Mutations in a nanobody designed against a Cytophagales nuclear pore complex subunit

Target (possibly one domain of the subunit): MYTAKGTESSPEIHLDFQKGLFRISGKSIPENPWEVYQPILDHLAEYQKAPISDTILEIELEFFNTSSSKMLLDIINELEKIHAANKSNVLIKWMYNDEDMMEVGEDFKYLLSVPFELINVS

Starting nanobody (both chains numbered sequentially): QVQLQESGGGLVMTGGSLRLSCAVSGRTDEIFKVAWFRQAPGKEREFVSGMFWFGTNSYSADSVKDRFTISRDKTKNTVYLQMNSLKPEDTAVYYCAAKLLFGKSTGSGRYAYDYWGQGTQVTVSS

Predicted structure:
Amino acid sequence: MYTAKGTESSPEIHLDFQKGLFRISGKSIPENPWEVYQPILDHLAEYQKAPISDTILEIELEFFNTSSSKMLLDIINELEKIHAANKSNVLIKWMYNDEDMMEVGEDFKYLLSVPFELINVS
Amino acid sequence: QVQLQESGGGLVMTGGSLRLSCAVSGRTDEIFKVAWFRQAPGKEREFVSGMFWFGTNSYSADSVKDRFTISRDKTKNTVYLQMNSLKPEDTAVYYCAAKLLFGKSTGSGRYAYDYWGQGTQVTVSS
């Protein structure tokens, strides 16, 4: 289990490896996105060696900046590799409450091959 | 601001190949996606191929997906469109475009982009 408390500029993070339930929520405009997201990538490097059969990543961000989108893409691509290798059934859930965030989620979905679901939570 | 300049267009025979280039400059650290579009005379501009600025994930329109490949040179901030097995129906002005994350085009549809080049003509003769 890995957790990080959200702030006004960084997301709340919850990684439950035993349940295969990962969640990133809140706001993401950190000055140093590596400090926020690199721990997730490090944990995924271990998780991918023996992942649980079903893996869900929930993303529920109010907004985020371009450097955060780069790190999110890296995380999603690592999960896509796990999915493509048939090591886990991976699903990305993009949870949105406005039209701009919905359209950004569609942009991710359109360019990715991992299962990717857009969910209205407004 | 972001500036885009296309090059590499020209005349080519059916079955031939061309590689288009798009030099991207300015605030490139804010770009989320880049794409190629094309517009034939009397037709609406249409999506050809697009990719994330920071990755290798890409998608092409069904009409070109086996023949055209978008790519990016990260060291030069240059976007390419490799066009193979060209057909007369590929004749068009080709534009490169950049979309910011949460820019003015956000909320205006997936094919609304923030910055556009001036275009380069590709003509495929029989």
């Amino acid at each position: 289990m890995y957790t990080a408390k959200g702030t006004e500029s960084s997301p709340e993070i919850h990684l439950d490896f035993q349940k295969g339930l990962f969640r990133i929520s809140g706001k993401s405009i950190p000055e140093n996105p590596w400090e926020v997201y690199q721990p997730i990538l490090d944990h995924l490097a271990e998780y991918q060696k023996a992942p649980i059969s079903d893996t869900i990543l929930e993303i529920e961000l109010e907004f985020f900046n371009t450097s955060s989108s780069k790190m999110l893409l890296d995380i999603i691509n690592e999960l896509e590799k796990i999915h493509a290798a048939n090591k886990s059934n991976v699903l990305i859930k993009w949870m949105y409450n406005d039209e701009d965030m919905m359209e950004v989620g569609e942009d991710f979905k359109y360019l990715l091959s991992v299962p990717f679901e857009l969910i209205n939570v407004s | 601001q972001v500036q885009l300049q296309e090059s590499g267009g020209g005349l080519v025979m059916t079955g031939g190949s061309l590689r288009l280039s798009c030099a991207v400059s300015g605030r490139t650290d804010e770009i989320f996606k880049v794409a190629w579009f094309r517009q034939a005379p009397g037709k609406e501009r249409e999506f050809v191929s697009g990719m994330f600025w920071f990755g290798t994930n890409s998608y092409s329109a069904d009409s070109v997906k086996d023949r055209f490949t978008i790519s990016r040179d990260k060291t030069k901030n240059t976007v390419y469109l490799q066009m193979n097995s060209l057909k007369p129906e590929d004749t068009a002005v080709y534009y490169c475009a950049a979309k910011l994350l949460f820019g003015k085009s956000t909320g205006s549809g997936r094919y609304a982009y923030d910055y556009w080049g001036q275009g380069t003509q590709v003509t495929v003769s029989s």

All structures and binding effects described here were predicted by computation, and none was measured.

The first variant carried R110Q in CDR3 of the starting design, which served as the template. The binder's Arg110 had rested against target Tyr110. The predicted effect on binding, judged against the template, was a reduction. Gln110 found no steady partner, and other CDR3 contacts with target Asp100 and Glu103 were lost. Arginine's longer, charged side chain probably suited the aromatic ring better.

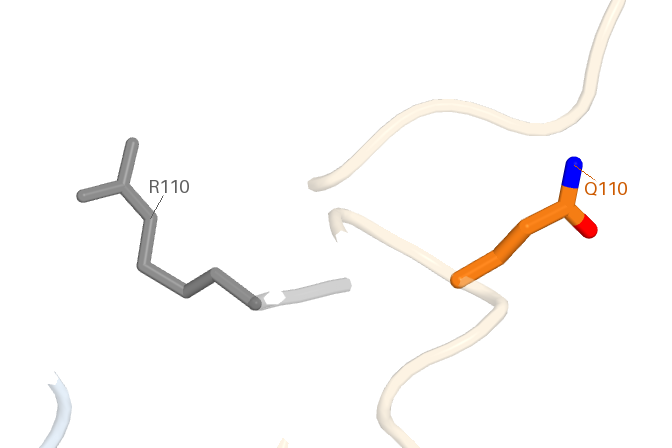
R110Q with the earlier binder laid onto the new pose; close-ups show old side chains in gray, new ones in orange and target residues, where near enough, in blue. In every panel, a dashed line is a polar contact in that particular model; the discussion ignores those that don't recur across predictions.

L100V and Y113F altered two CDR3 residues that had no steady contact with the target. Predicted binding strength seemed lower than for the template. Neither replacement engaged the target, but the backbone of binder Gly107 and Ser108 lost its hydrogen bonds to target Glu103, suggesting an indirect effect on the loop.

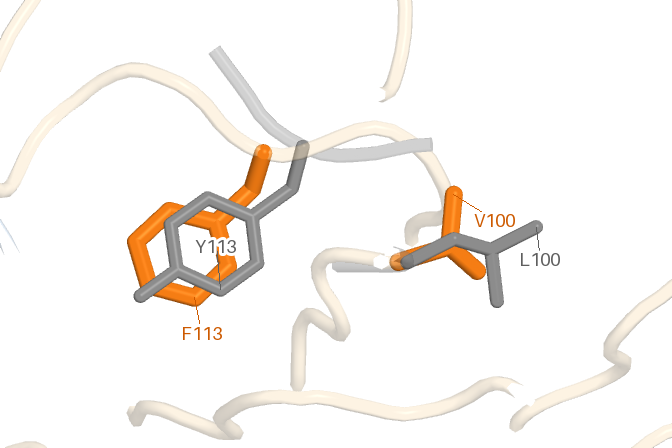
The L100V and Y113F sites, with no target residue near enough to draw.

F32H, M51V and F102V spanned all three CDRs. Phe32 had packed against target Ser69, Val104, Asp107 and Phe108, Met51 had grazed target Leu111, and Phe102 had lain against target Phe64, Asp100, Met101 and Val104. This variant was expected to bind much more weakly than the template. No reliable binding pose emerged. Losing two phenyl rings from a largely nonpolar surface was a plausible cause, although the mutations could not be separated.

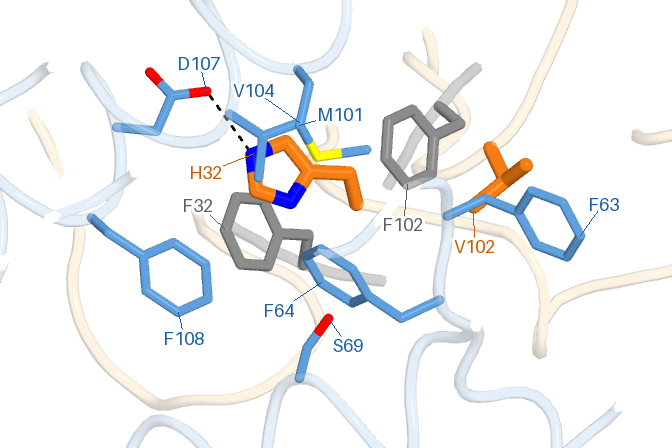
F102V and F32H near target Phe64, Met101, Val104 and Phe108.

F102I alone replaced the CDR3 ring that lay against target Phe64, Asp100, Met101 and Val104. With it introduced, the predicted affinity fell. Ile102 only brushed target Phe64 and Val104, and neighboring contacts with target Asp100 and Glu103 disappeared. Hydrophobicity was apparently insufficient here without the reach and flat face of phenylalanine.

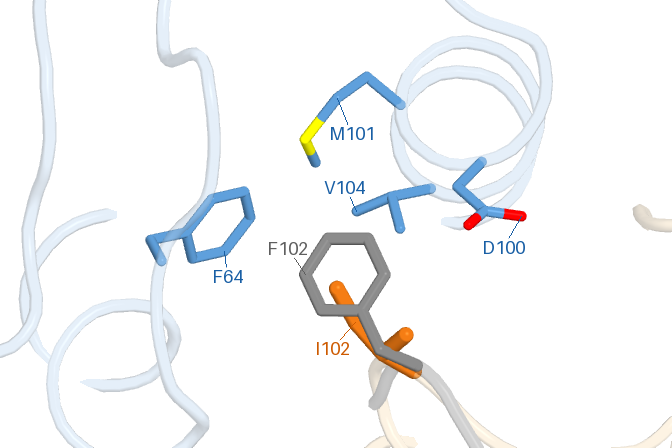
F102I beside target Phe64, Asp100, Met101 and Val104.

L101G removed the adjacent CDR3 side chain, which had packed against target Phe64, Asn65 and Val104. The computed effect, relative to the template, was a large reduction in binding. The complex could no longer be modelled with confidence. Glycine presumably left this patch uncovered and may also have loosened the loop.

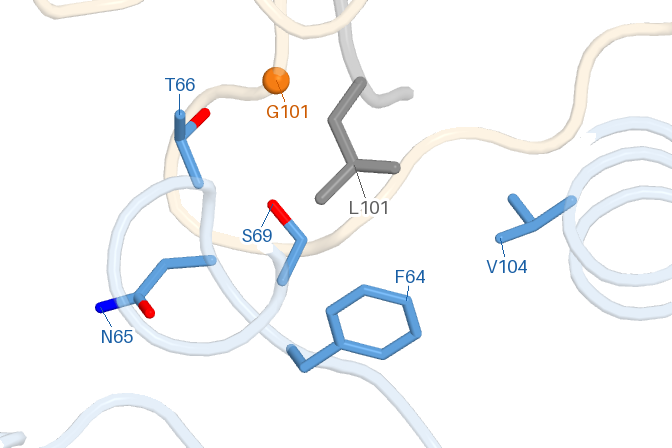
L101G beside target Phe64, Asn65 and Val104.

K33N, F52Y and G107A were combined. In CDR1, Lys33 had formed a salt bridge with target Asp107 and touched target Leu111. In CDR2, Phe52 had sat against target Leu73, Phe108, Leu111 and Leu112, while the CDR3 backbone at Gly107 had bonded to target Glu103. Modelled binding seemed far weaker than for the template. Asn33 kept only the Leu111 contact, and Ala107 had no steady partner. Tyr52 retained its packing and added a hydrogen bond to the backbone of target Phe108. Burying a hydroxyl among nonpolar residues or crowding the CDR3 backbone could each have been costly.

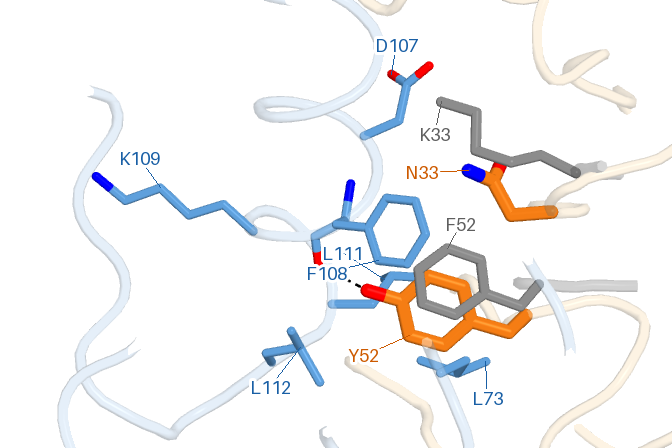
F52Y and K33N near target Leu73, Asp107, Phe108, Leu111 and Leu112.

I31H and Y59W replaced a CDR1 residue that grazed target Thr66 and a CDR2 residue that packed against target Tyr110. Much weaker binding than the template's was predicted. The variant had no dependable pose. Tryptophan may have been too bulky beside the target's tyrosine, or histidine a poor substitute for an aliphatic residue.

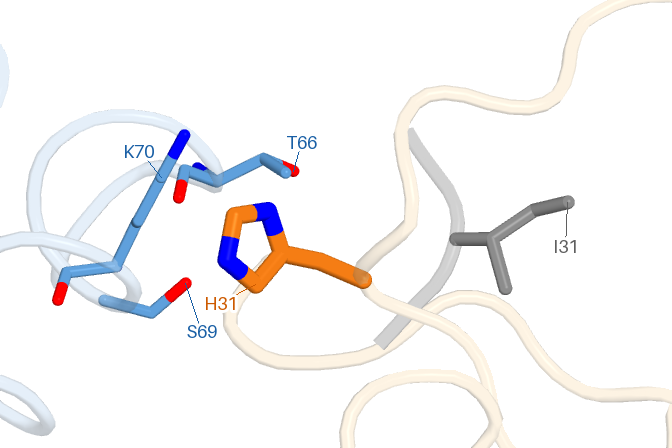
I31H near target Thr66, Ser69 and Lys70.

F52E and S105N changed the CDR2 ring lying on target Leu73, Phe108, Leu111 and Leu112 and a CDR3 serine in marginal contact with target Glu103. With both introduced, the computed affinity fell sharply. No convincing complex was obtained. The likelier culprit was Glu52, which would bring a charge into a hydrophobic patch, although it was not tested alone.

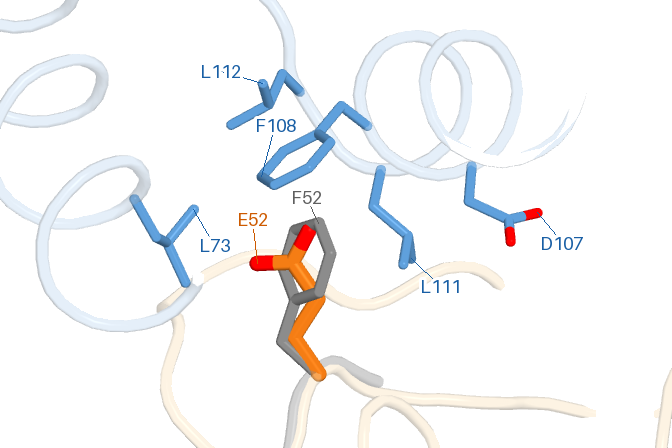
F52E, laid onto the earlier design's pose, near target Leu73, Phe108, Leu111 and Leu112.

E30Y and L101V altered CDR1 Glu30, which brushed target Thr66, and the CDR3 leucine against target Phe64, Asn65 and Val104. Their predicted effect was a large reduction in binding from the template. The binder could not be placed reliably. Together with L101G, this suggested that position 101 needed leucine's length, though the new tyrosine may have contributed.

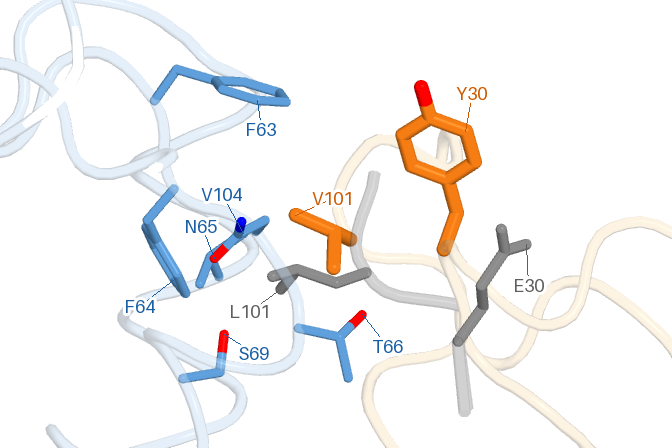
L101V and E30Y near target Phe64, Asn65, Thr66 and Val104.

F52M, N57L and R110K came next. Phe52 had covered the patch around target Phe108, Asn57 in CDR2 had hydrogen-bonded to target Asn77 and touched target Leu111, and Arg110 had leaned on target Tyr110. Predicted binding strength seemed far below the template's. The pose was uncertain. Each mutation removed a potentially useful feature, namely a rigid ring, a hydrogen-bonding amide and a flat guanidinium group, so the loss may have been cumulative.

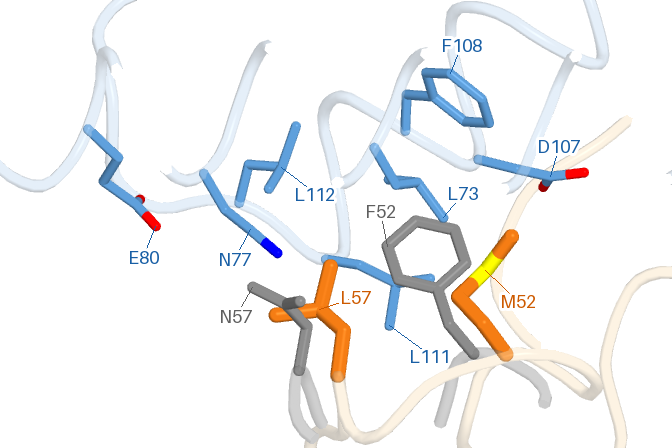
F52M and N57L near target Leu73, Asn77, Phe108 and Leu111.

K33A and T106G shortened two side chains. Lys33 had contacted target Leu111 and paired with target Asp107, and Thr106 in CDR3 had packed against target Asp100. This variant was expected to bind more strongly than the template. Ala33 and Gly106 made only glancing contact with target Leu111 and Glu103, respectively. However, the salt bridge of binder Lys99 moved from target Glu103 to Asp107, and framework Phe47 reached target Tyr110. The smaller residues may have allowed the binder to settle differently, with Lys99 taking over from Lys33. Neither mutation could be credited alone, and both were carried forward in the new template.

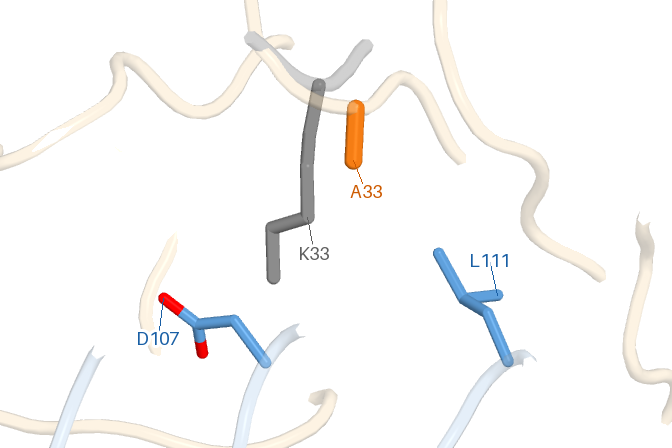
K33A beside target Asp107 and Leu111.

F52K and G106R placed positive charges at the CDR2 ring on target Leu73, Phe108, Leu111 and Leu112 and at the glycine near target Glu103. With these introduced, the predicted affinity dropped steeply. No trustworthy pose was found. As with glutamate, a charge at position 52 probably conflicted with its nonpolar surroundings, and arginine may have crowded CDR3.

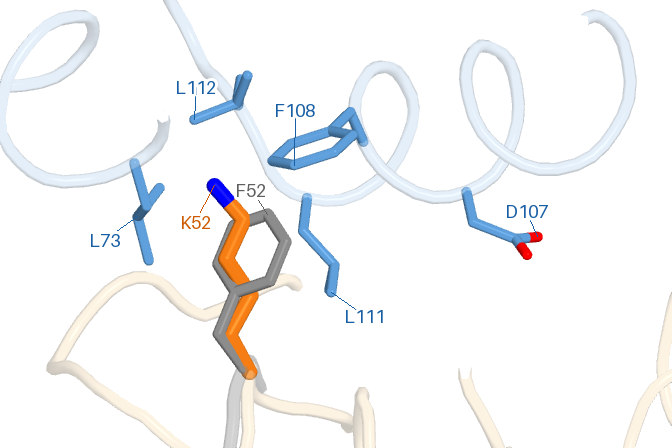
F52K, laid onto the earlier design's pose, near target Leu73, Phe108, Leu111 and Leu112.

F32M, F102A and G109V were tried together. In this template, Phe32 touched target Asp107 and Phe108, Phe102 touched target Phe63, Phe64, Asp100, Met101 and Val104, and the CDR3 backbone at Gly109 bonded to target Asp107. The modelled effect was a large reduction in binding. The variant lacked a well-defined pose. Since even isoleucine had been unfavorable at position 102, alanine there was a likely contributor.

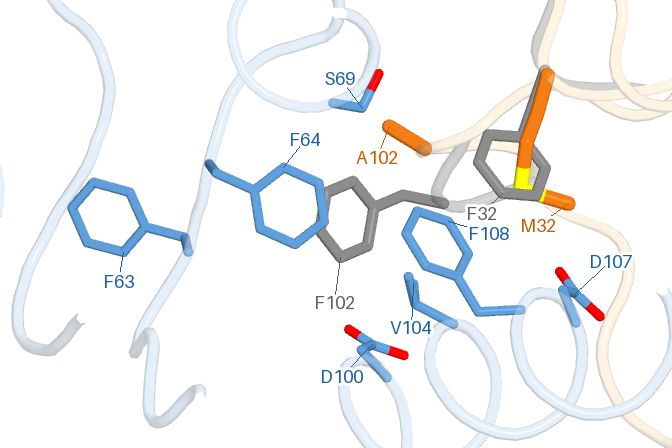
F102A and F32M near target Phe63, Phe64, Val104, Asp107 and Phe108.

I31L exchanged the CDR1 isoleucine that grazed target Thr66 for its isomer. Predicted binding strength seemed higher than for the template. Leu31 remained just as peripheral, while binder Asn57 gained contact with target Leu112 and binder Phe54 lost contact with target Thr66. These shifts did not clearly explain the gain. The mutation was retained in the template.

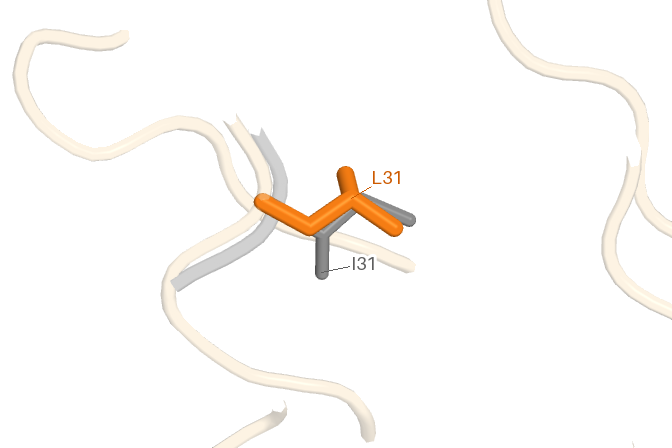
The I31L site, with no target residue near enough to draw.

L100V, A112S and Y113F all lay in CDR3. Leu100 and Ala112 had no steady target contact, whereas Tyr113 by now formed a hydrogen bond with target Tyr110. This variant was predicted to bind more strongly than the template. Val100 and Ser112 stayed clear of the target and Phe113 merely brushed its Tyr110, but binder Tyr59 gained packing against that ring. L100V and Y113F had been unfavorable in the starting design, so the reversal could have reflected A112S, the intervening mutations or both. All three entered the template.

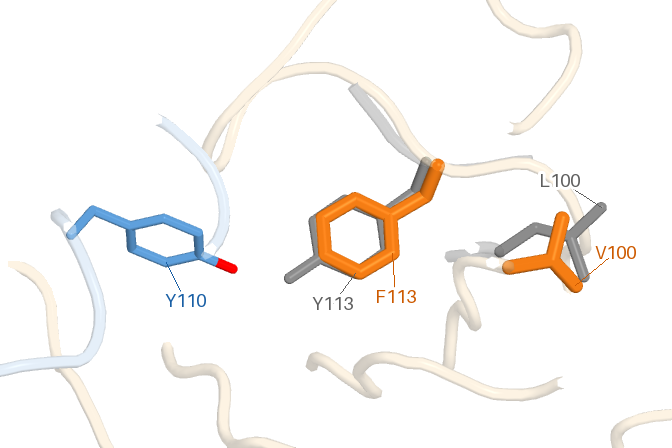
Y113F and L100V, with target Tyr110.

G55S and G109V replaced two glycines, one in CDR2 that skimmed target Leu73 and one in CDR3 whose backbone bonded to target Asp107. With them introduced, the computed affinity fell markedly. Ser55 lightly touched target Leu73 and Asn77. Val109 kept the hydrogen bond and added packing against target Asp107, Tyr110 and Leu111, but binder Ser108 lost its packing against target Glu103 and Glu106. The added bulk may have displaced the loop, or either position may have required glycine's backbone freedom.

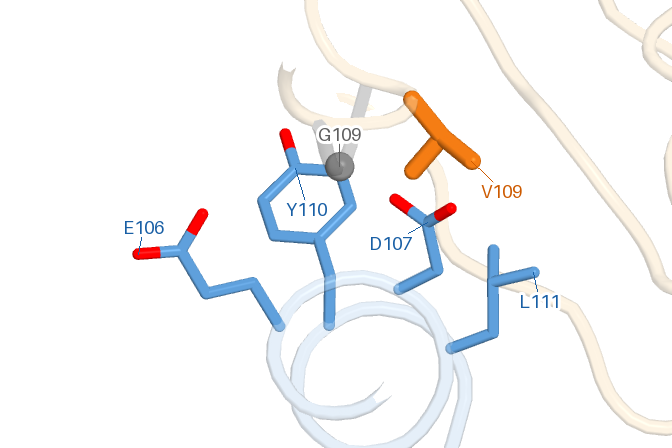
G109V beside target Glu106, Asp107, Tyr110 and Leu111.

G50I enlarged a CDR2 residue that had only slight contact with target Leu111. Its predicted effect, judged against the template, was a large reduction in binding. No credible pose remained. There was probably no room for a branched side chain between the binder's body and this leucine.

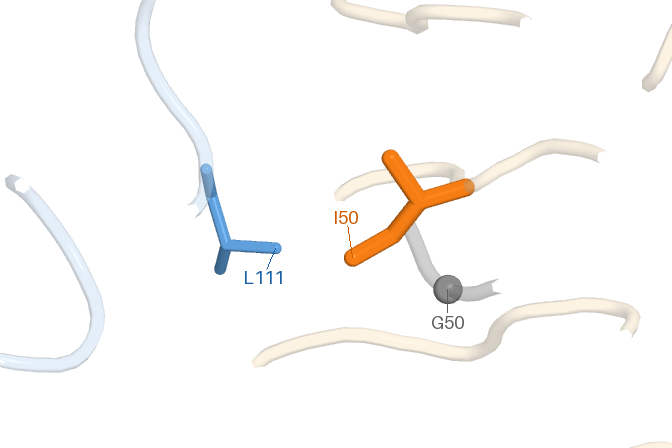
G50I beside target Leu111.

G55A, F102I and R110K altered the glycine near target Leu73, the ring against target Phe64, Asp100, Met101 and Val104, and the arginine on target Tyr110. Modelled binding seemed far weaker than for the template. The binder's placement was unresolved. F102I had already been unfavorable alone, and the other two mutations may have deepened the loss.

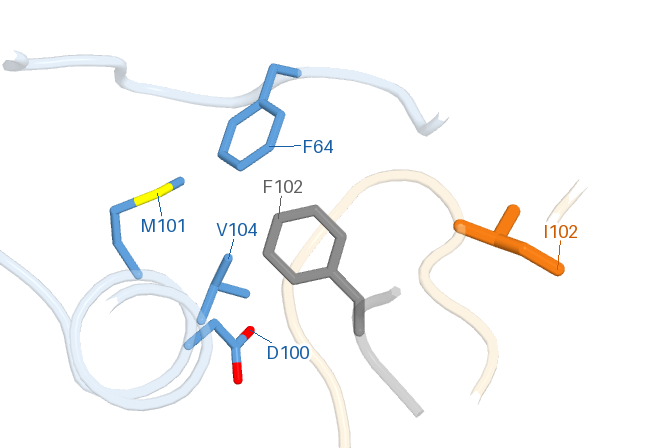
F102I, laid onto the earlier design's pose, near target Phe64, Asp100, Met101 and Val104.

The best design overall carried I31L, K33A, L100V, T106G, A112S and Y113F. It had a confidently modelled interface and was predicted to bind far better than the starting nanobody.

Final design: QVQLQESGGGLVMTGGSLRLSCAVSGRTDELFAVAWFRQAPGKEREFVSGMFWFGTNSYSADSVKDRFTISRDKTKNTVYLQMNSLKPEDTAVYYCAAKVLFGKSGGSGRYSFDYWGQGTQVTVSS

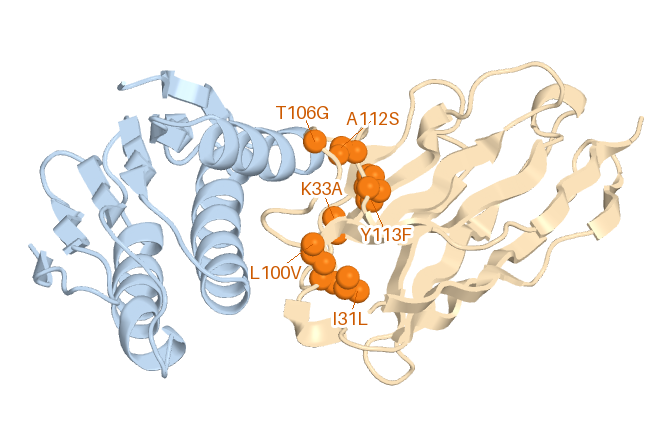
The final complex, with the target in pale blue, the binder in pale orange and side chains that differ from the start as orange spheres.

The predictions favored a binder that covered two hydrophobic patches on the target. One, around Phe64, Met101 and Val104, called for leucine at binder position 101 and phenylalanine at 102. The other, formed by Leu73, Phe108, Leu111 and Leu112, favored phenylalanine at 52, flanked by binder Phe32 and Phe54, although this rested on combined mutations. Target Tyr110 was met by binder Phe47, Tyr59 and Arg110, with arginine preferred to glutamine. The polar links ran from binder Lys99 and the Gly109 backbone to target Asp107, from binder Ser108 to target Glu106, and from binder Asn57 to target Asn77.

The predictions disfavored smaller side chains at binder positions 101 and 102 and bulk at Gly50. Less directly, they argued against charged or polar groups at 52 and against replacing Gly55 or Gly109. The predicted gains came from keeping the hydrophobic anchors and making small or conservative mutations around them, at positions that ended up with little direct contact with the target.